Student: The target is N-acetylglucosamine-induced protein 1, a eukaryotic protein, and this sequence may be just one domain of it: MFACDSKLTLYLDLGDINQFRRAPLDLRKYLKYTAKLKAAYSSISNFIITERLRWTTLEPRAGPFEHPEDYKILYNDWPYALDPQITHLVCWVKFELAEDPTTNRSTPEAEKQMDDFVTRTFGNHLPEGSVVWFKNYKALKSVHDLEHFHIMLHGASESFLRAVTGGDVPMVEKVGI

The starting binder is a 63-residue minibinder: MSRKFKLVLRVLRRSKNRKFRDAVKSPQMLQAIKLIVSSMPDKSFKETLEQVKYFIMMMQYSY

A model of the two together, with the target as the first chain:
Amino acid sequence: MFACDSKLTLYLDLGDINQFRRAPLDLRKYLKYTAKLKAAYSSISNFIITERLRWTTLEPRAGPFEHPEDYKILYNDWPYALDPQITHLVCWVKFELAEDPTTNRSTPEAEKQMDDFVTRTFGNHLPEGSVVWFKNYKALKSVHDLEHFHIMLHGASESFLRAVTGGDVPMVEKVGI
Amino acid sequence: MSRKFKLVLRVLRRSKNRKFRDAVKSPQMLQAIKLIVSSMPDKSFKETLEQVKYFIMMMQYSY
Repeated sequence: MFACDSKLTLYLDLGDINQFRRAPLDLRKYLKYTAKLKAAYSSISNFIITERLRWTTLEPRAGPFEHPEDYKILYNDWPYALDPQITHLVCWVKFELAEDPTTNRSTPEAEKQMDDFVTRTFGNHLPEGSVVWFKNYKALKSVHDLEHFHIMLHGASESFLRAVTGGDVPMVEKVGI
Repeated sequence: MSRKFKLVLRVLRRSKNRKFRDAVKSPQMLQAIKLIVSSMPDKSFKETLEQVKYFIMMMQYSY
């Protein structure tokens, strides 16, 4: 289930983060919350599937980004409370976003698919330079991981965010962080 | 490229922490860092660098 104790990994990284005034408190709240989720749902992925996405199947209906039931845009639930002018979203998908194992980067086709989607959904509606996307590259470990990538926005309106997220609320606000 | 952004990259490239060095090798992470820096024009270099380091560290715990 875990290659390394995630609490131990976070604690070791706190050695670098303890220099930051707000980061240790946010991280402790995060660790406490994720421990509860893992206990209740067996994994963070199971929590996301059942409670955040509410997907009853992981099988895609069509090709990448072709069917709206195959992807969903939600707020990032992890604490980025120190980024007041940046909105952080996660796009969860049912289809593979392929990586080249030699470079640990997305293939050119997967990059184009994500870039075209982000342009259509965000870039065409927001000022130039206010939208970026990225994907975490984890070499060779996607077991129990739900495919996703990240989107960061600067200056998006509340009404735009409500529309693209279907009225989502980040879990940080739900748990009183 | 702004002077503050150049200084942030310089610090990250020279860091003892591999996570910071690896982050600046990713073109997409560089764009994310640039967005964060550009959103903080009235903040000091120290505050901006702290926010960037926090972002990179917290990405280790995101989905």

What is the site like?

Tutor: It spans strands bearing Val132, Phe134 and Met152, loops bearing Phe20, Tyr80 and Arg105, and neighboring helices. The binder meets it mainly with its third and fourth helices. All structures and binding outcomes here are computed predictions, not measurements.

Student: Can you tell me whether Tyr54Asp, in the binder's fourth helix, damages the interface?

Tutor: No, binding is predicted to hold. The tyrosine rests against target Ala23, while the shorter aspartate only grazes target Pro24. Binder Glu50 and Lys53 also lose touch with target Phe20, yet these contacts seem dispensable here. The starting design remains the current lead.

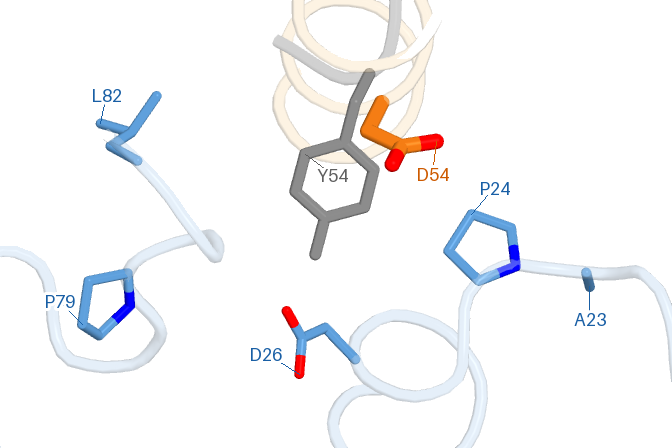
Tyr54Asp near target Ala23 and Pro24, with the old side chain gray, the new one orange and target residues blue. In every panel, a dashed line is a polar contact in that particular model; some don't hold up in repeat predictions, and the text doesn't count them.

Student: Rate Gln51Arg, in the same helix, as positive, negative or null for affinity.

Tutor: Null is the prediction. Glutamine lies against target Leu82, whereas arginine just skims target Ala81, Leu82 and Asp83. Its positive charge forms no salt bridge with that aspartate, and the swap is dropped.

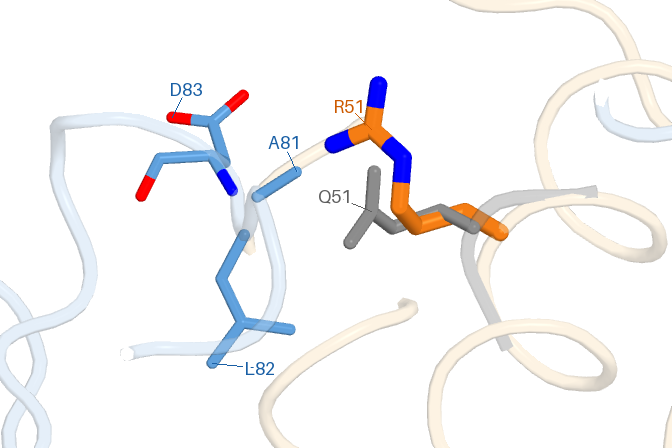
Gln51Arg beside target Ala81, Leu82 and Asp83.

Student: Is the effect of Phe55Leu on affinity positive, negative or null?

Tutor: Negative, as modelled. From the fourth helix, phenylalanine meets target Phe134 and Met152. Leucine keeps Met152 and touches target Tyr80, but loses Phe134. Both side chains are hydrophobic, so the ring's reach and flat face probably matter.

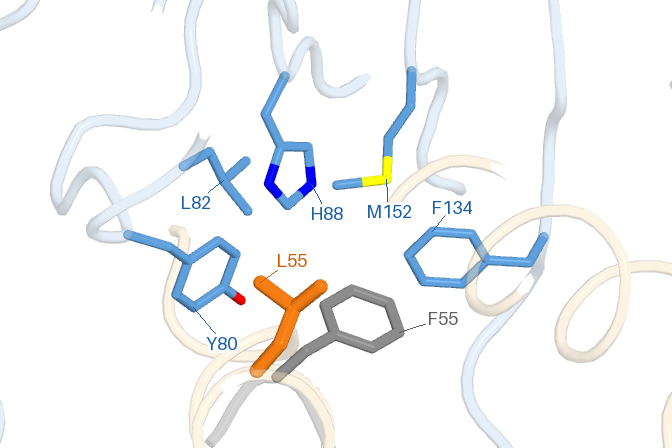
Phe55Leu among target Tyr80, Phe134 and Met152.

Student: Weaker or stronger: the binder with Ser39His, in the third helix?

Tutor: Weaker, by prediction. Serine sits against target Ile86. Histidine instead leans on target His154 and hydrogen-bonds to it, while binder Leu35 loses target Ser130 and binder Gln51 loses target Leu82. The new bond may not repay the disturbance of fitting in a ring.

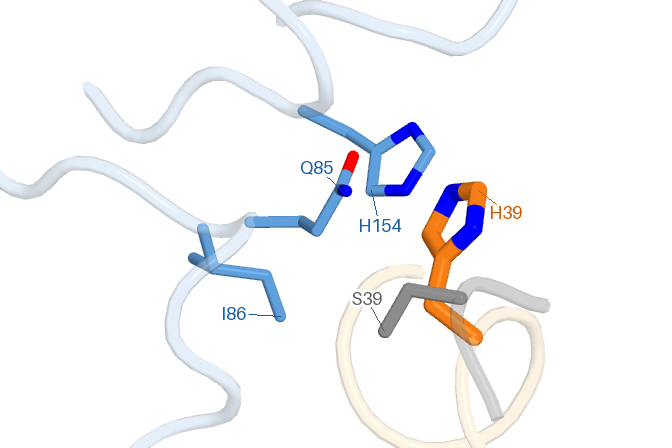
Ser39His with target Gln85, Ile86 and His154.

Student: What does Ser26Asp do to affinity for the target?

Tutor: It raises the predicted affinity. In the loop before the third helix, serine hardly reaches target Tyr137. Aspartate forms a salt bridge with target Arg105, which binder Pro27 stops touching, and binder Ser62 gains a hydrogen bond to target Tyr80. Pairing opposite charges is the likeliest benefit. This design becomes the current lead.

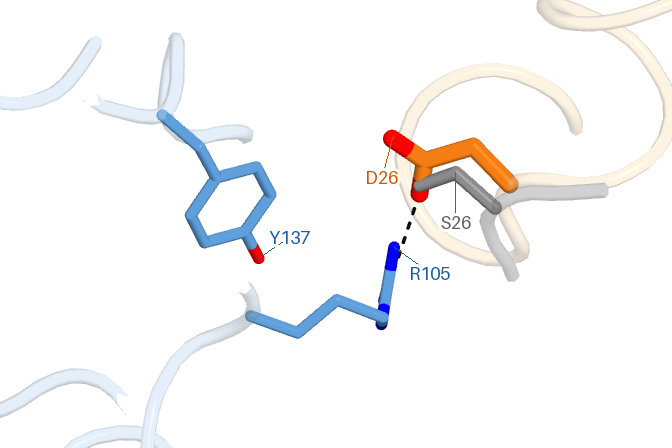
Ser26Asp near target Arg105 and Tyr137.

Student: Imagine a binder that differs from the current lead only by Lys53Leu. How would its affinity compare?

Tutor: Its computed affinity is roughly unchanged. The fourth-helix lysine lies along target Phe20, while leucine finds no lasting partner. Binder Gln51 picks up a hydrogen bond to the backbone of target Tyr80, which may offset a modest loss. Lysine stays.

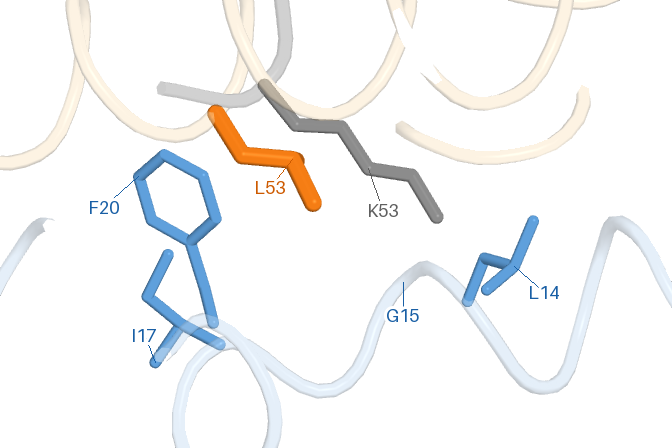
Lys53Leu near target Ile17 and Phe20.

Student: Does Ser39Tyr damage the interface?

Tutor: Yes, predicted binding suffers badly. Like histidine, tyrosine trades target Ile86 for His154. Binder Leu35 loses its own contact with that histidine, and the salt bridge from binder Asp26 to target Arg105 disappears. Bulk here seems to unsettle even distant contacts.

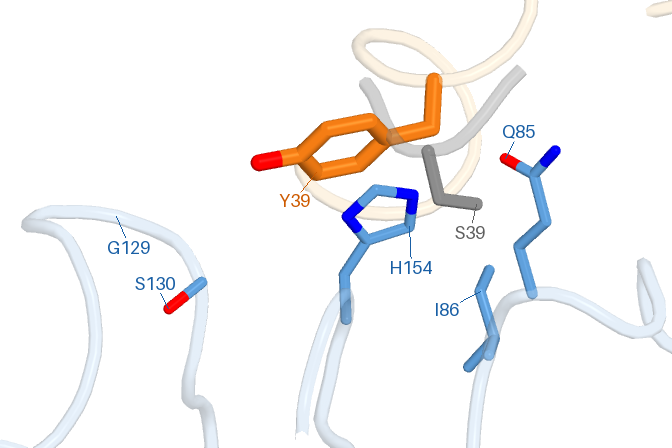
Ser39Tyr with target Ile86, Ser130 and His154.

Student: How would you rate Leu35Lys for affinity: positive, negative or null?

Tutor: Strongly negative, in the prediction. From the third helix, leucine covers target Ile86, Ser130, Val132, Met152 and His154. The lysine design cannot be placed reliably on the target, so its contacts are unknown. A plausible cause is the cost of burying a charge on a largely hydrophobic patch.

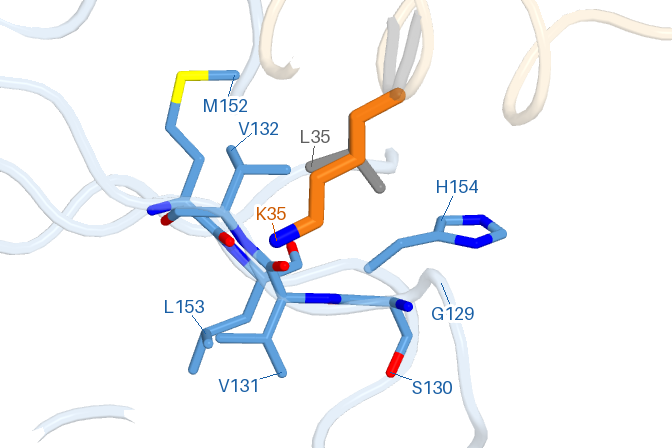
Leu35Lys laid onto the earlier design's pose, near target Val132, Met152 and His154.

Student: Is Gln60Glu positive, negative or null in its effect on affinity?

Tutor: Null, as computed. Late in the fourth helix, glutamine only brushes target Leu140, and glutamate only brushes target Lys138. A nearby opposite charge does not guarantee a salt bridge, and the current lead is unchanged.

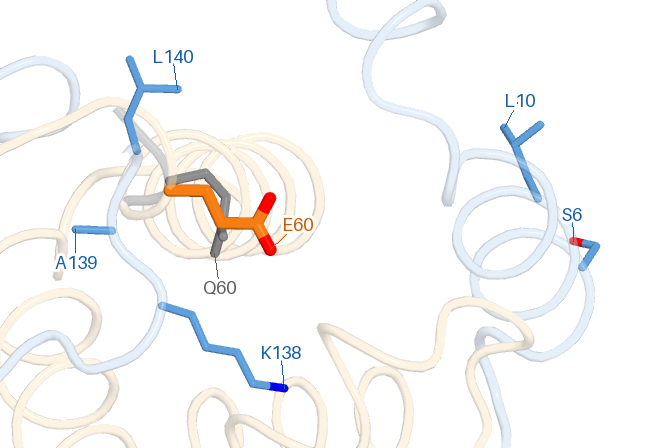
Gln60Glu near target Lys138, Ala139 and Leu140.

Student: Is the binder weaker or stronger with Met57Ile?

Tutor: Stronger, by prediction. This fourth-helix methionine touches target Ile17, and isoleucine keeps that while adding target Asp16 and Phe20. Its neighbors adjust too: binder Tyr54 leaves target Asp26 and meets target Phe20, and binder Met58 reaches target Pro79. The branched, less flexible side chain may fit this surface more snugly. The swap joins Ser26Asp in the current lead.

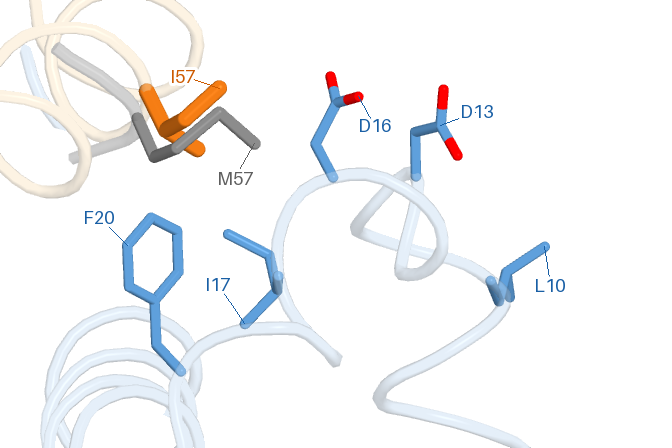
Met57Ile with target Asp16, Ile17 and Phe20.

Student: What does Phe55Leu do to affinity on this new background?

Tutor: It again reduces the modelled affinity. Leucine retains target Tyr80 and Met152 but gives up Phe134, and binder Ile36 loses target Met152. Seeing target Phe134 lost on both backgrounds strengthens the inference that the ring is needed to span this patch.

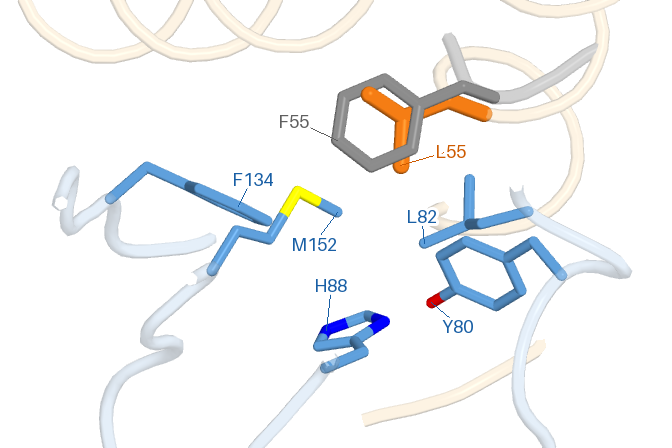
Phe55Leu with target Tyr80, His88, Phe134 and Met152.

Student: Suppose the only difference from the current lead is Ser39Ala. How does affinity compare?

Tutor: It is expected to be comparable. Alanine preserves the contact with target Ile86 and adds target His154. Set beside histidine and tyrosine, this suggests that small size matters more here than serine's hydroxyl. The current lead keeps serine.

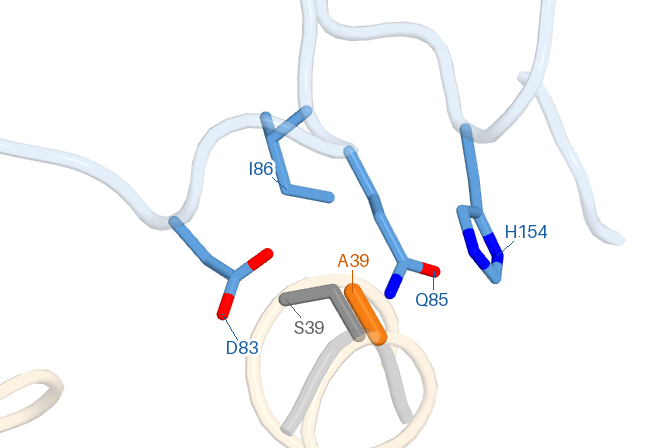
Ser39Ala beside target Ile86 and His154.

Student: Would Asp26Gln in the binder damage the interface?

Tutor: Yes, binding is predicted to suffer greatly. Neutral glutamine loses the salt bridge to target Arg105 and makes only glancing contact with target Leu140. Binder Lys19 gains a salt bridge with target Asp13, but that does not rescue the design. With serine also faring worse than aspartate, the negative charge looks important.

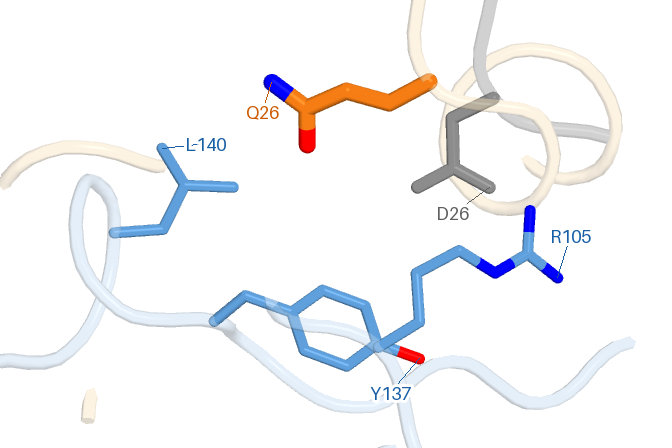
Binder Asp26Gln near target Arg105, Tyr137 and Leu140.

Student: Rate Glu50Leu as positive, negative or null for affinity.

Tutor: Negative, according to the prediction. This fourth-helix glutamate rests on target Phe20, while leucine moves to target Gln19. Binder Lys53 also loses target Phe20, and binder Ile57 loses target Asp16. New polar contacts appear elsewhere, but apparently do not make up for the looser packing.

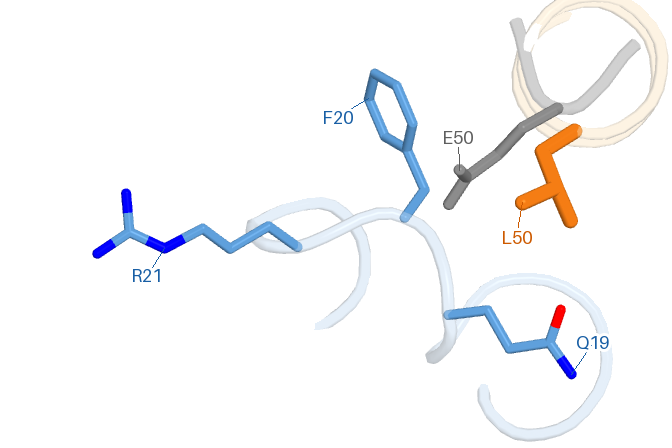
Glu50Leu near target Gln19, Phe20 and Arg21.

Student: And is the effect of Leu35Phe positive, negative or null?

Tutor: Positive for predicted affinity. Phenylalanine keeps leucine's contacts with target Ser130, Val132, Met152, Leu153 and His154, exchanging Ile86 for Val131. Binder Ser39 gains target His154 and binder Met40 gains target Asp83, although binder Met29 loses target Phe134. A broad nonpolar ring probably covers these strands better. The current lead now carries this swap with Ser26Asp and Met57Ile.

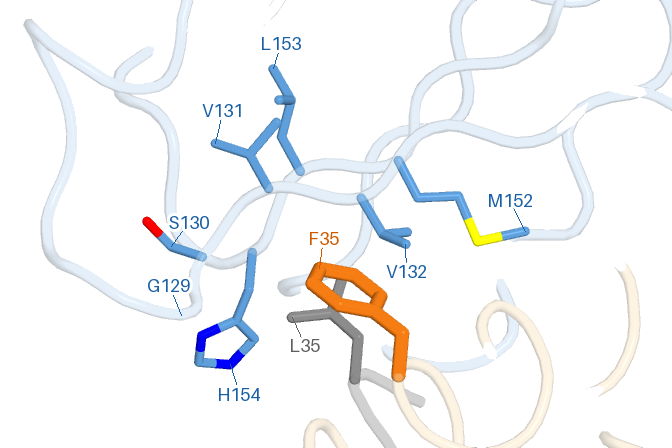
Leu35Phe with target Val131, Val132, Met152 and His154.

Student: Weaker or stronger: the binder with Met59Ala?

Tutor: Weaker, as modelled. Methionine reaches from the fourth helix to target Tyr80, Phe134, Asn136 and His150, and its backbone hydrogen-bonds to Asn136. Alanine scarcely meets Tyr80 and Asn136. Its methyl group probably leaves empty space that the longer chain fills.

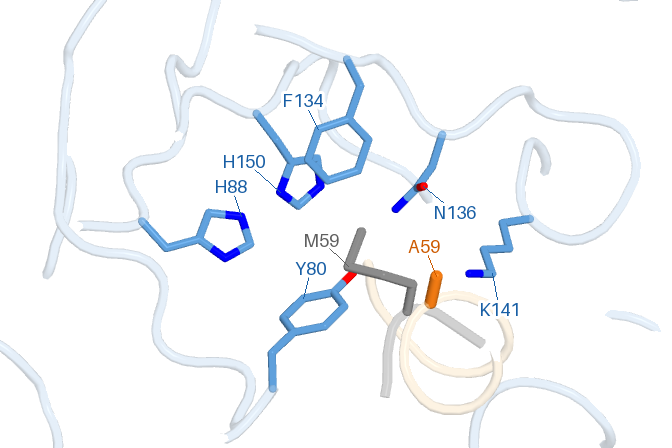
Met59Ala among target Tyr80, Phe134, Asn136 and His150.

Student: What does Gln28Arg, early in the third helix, do to affinity?

Tutor: It sharply reduces the computed affinity. Glutamine nestles against target Phe134 and Tyr137 and hydrogen-bonds to the backbone of target Lys135. Arginine keeps Phe134 but shifts to target Trp133, bonding to that backbone instead. The exchange alone hardly explains so large a drop, though a positive charge near target Arg105 might contribute.

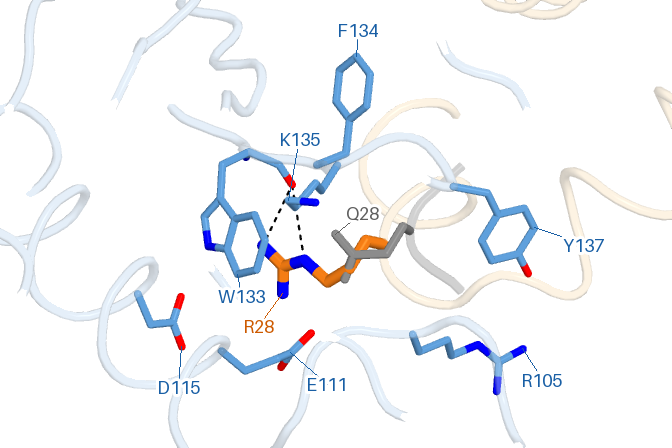
Gln28Arg with target Arg105, Trp133, Phe134, Lys135 and Tyr137.

Student: Picture the current lead with only Phe20Tyr, in the binder's second helix. How would its affinity compare?

Tutor: About the same, by prediction. The binder's phenylalanine just grazes target Gln19, and tyrosine makes a hydrogen bond to it. Such a bond at the rim may merely replace one with water. The swap is not carried forward.

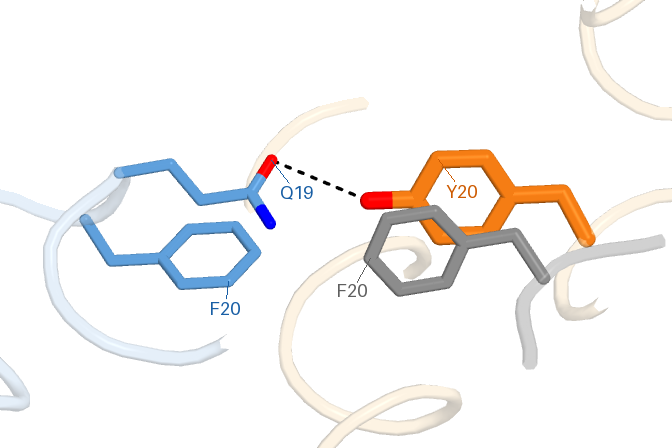
Binder Phe20Tyr beside target Gln19 and Phe20.

Student: Can you tell me whether Phe55Tyr damages the interface?

Tutor: Yes, modelled binding suffers severely. Tyrosine keeps target Met152 but trades Tyr80 and Phe134 for Pro79 and His88, and the binder shifts on the target. The salt bridges from binder Lys19 to target Asp16 and from binder Asp26 to target Arg105 both break. The patch probably cannot accommodate an added hydroxyl in the original orientation.

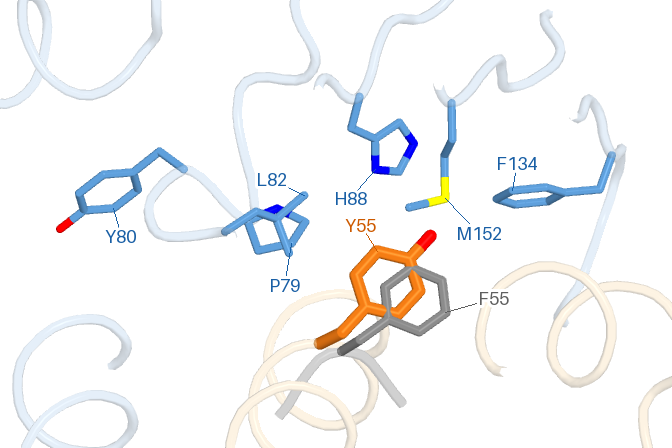
Phe55Tyr among target Pro79, Tyr80, His88, Phe134 and Met152.

Student: Which design is best overall?

Tutor: The one with Ser26Asp + Leu35Phe + Met57Ile. It is predicted to bind far better than the start, and its interface is modelled with confidence. Its sequence is: MSRKFKLVLRVLRRSKNRKFRDAVKDPQMLQAIKFIVSSMPDKSFKETLEQVKYFIIMMQYSY

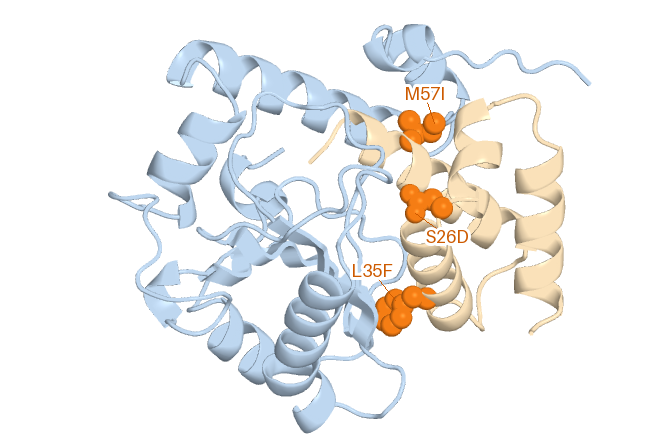
The whole final complex, with the target pale blue, the binder pale orange and side chains that differ from the start as orange spheres.

Student: So what does this target want from a binder?

Tutor: The predictions favor a closely fitted hydrophobic center. Binder Phe35 covers the strands around target Val132 and Met152, binder Phe55 spans target Tyr80, Phe134 and Met152, and the long binder Met59 fills in beside it. Branched Ile57 on the binder extends the packing to target Asp16 and Phe20.

Around that center, they favor a negative charge at binder position 26 facing target Arg105, glutamine at 28 bonding to the target backbone, and a small serine or alanine at 39. Glutamate is preferred to leucine at binder position 50, and in the final design it forms a salt bridge with target Arg22. The swaps at binder positions 20, 51, 53, 54 and 60 make little difference on the backgrounds where they appear.

In the binder, the predictions argue against lysine at 35, bulky rings at 39, a neutral residue at 26, arginine at 28 and trimming 59 to alanine. Position 55 looks especially exacting, since both the smaller leucine and the more polar tyrosine fare worse than phenylalanine.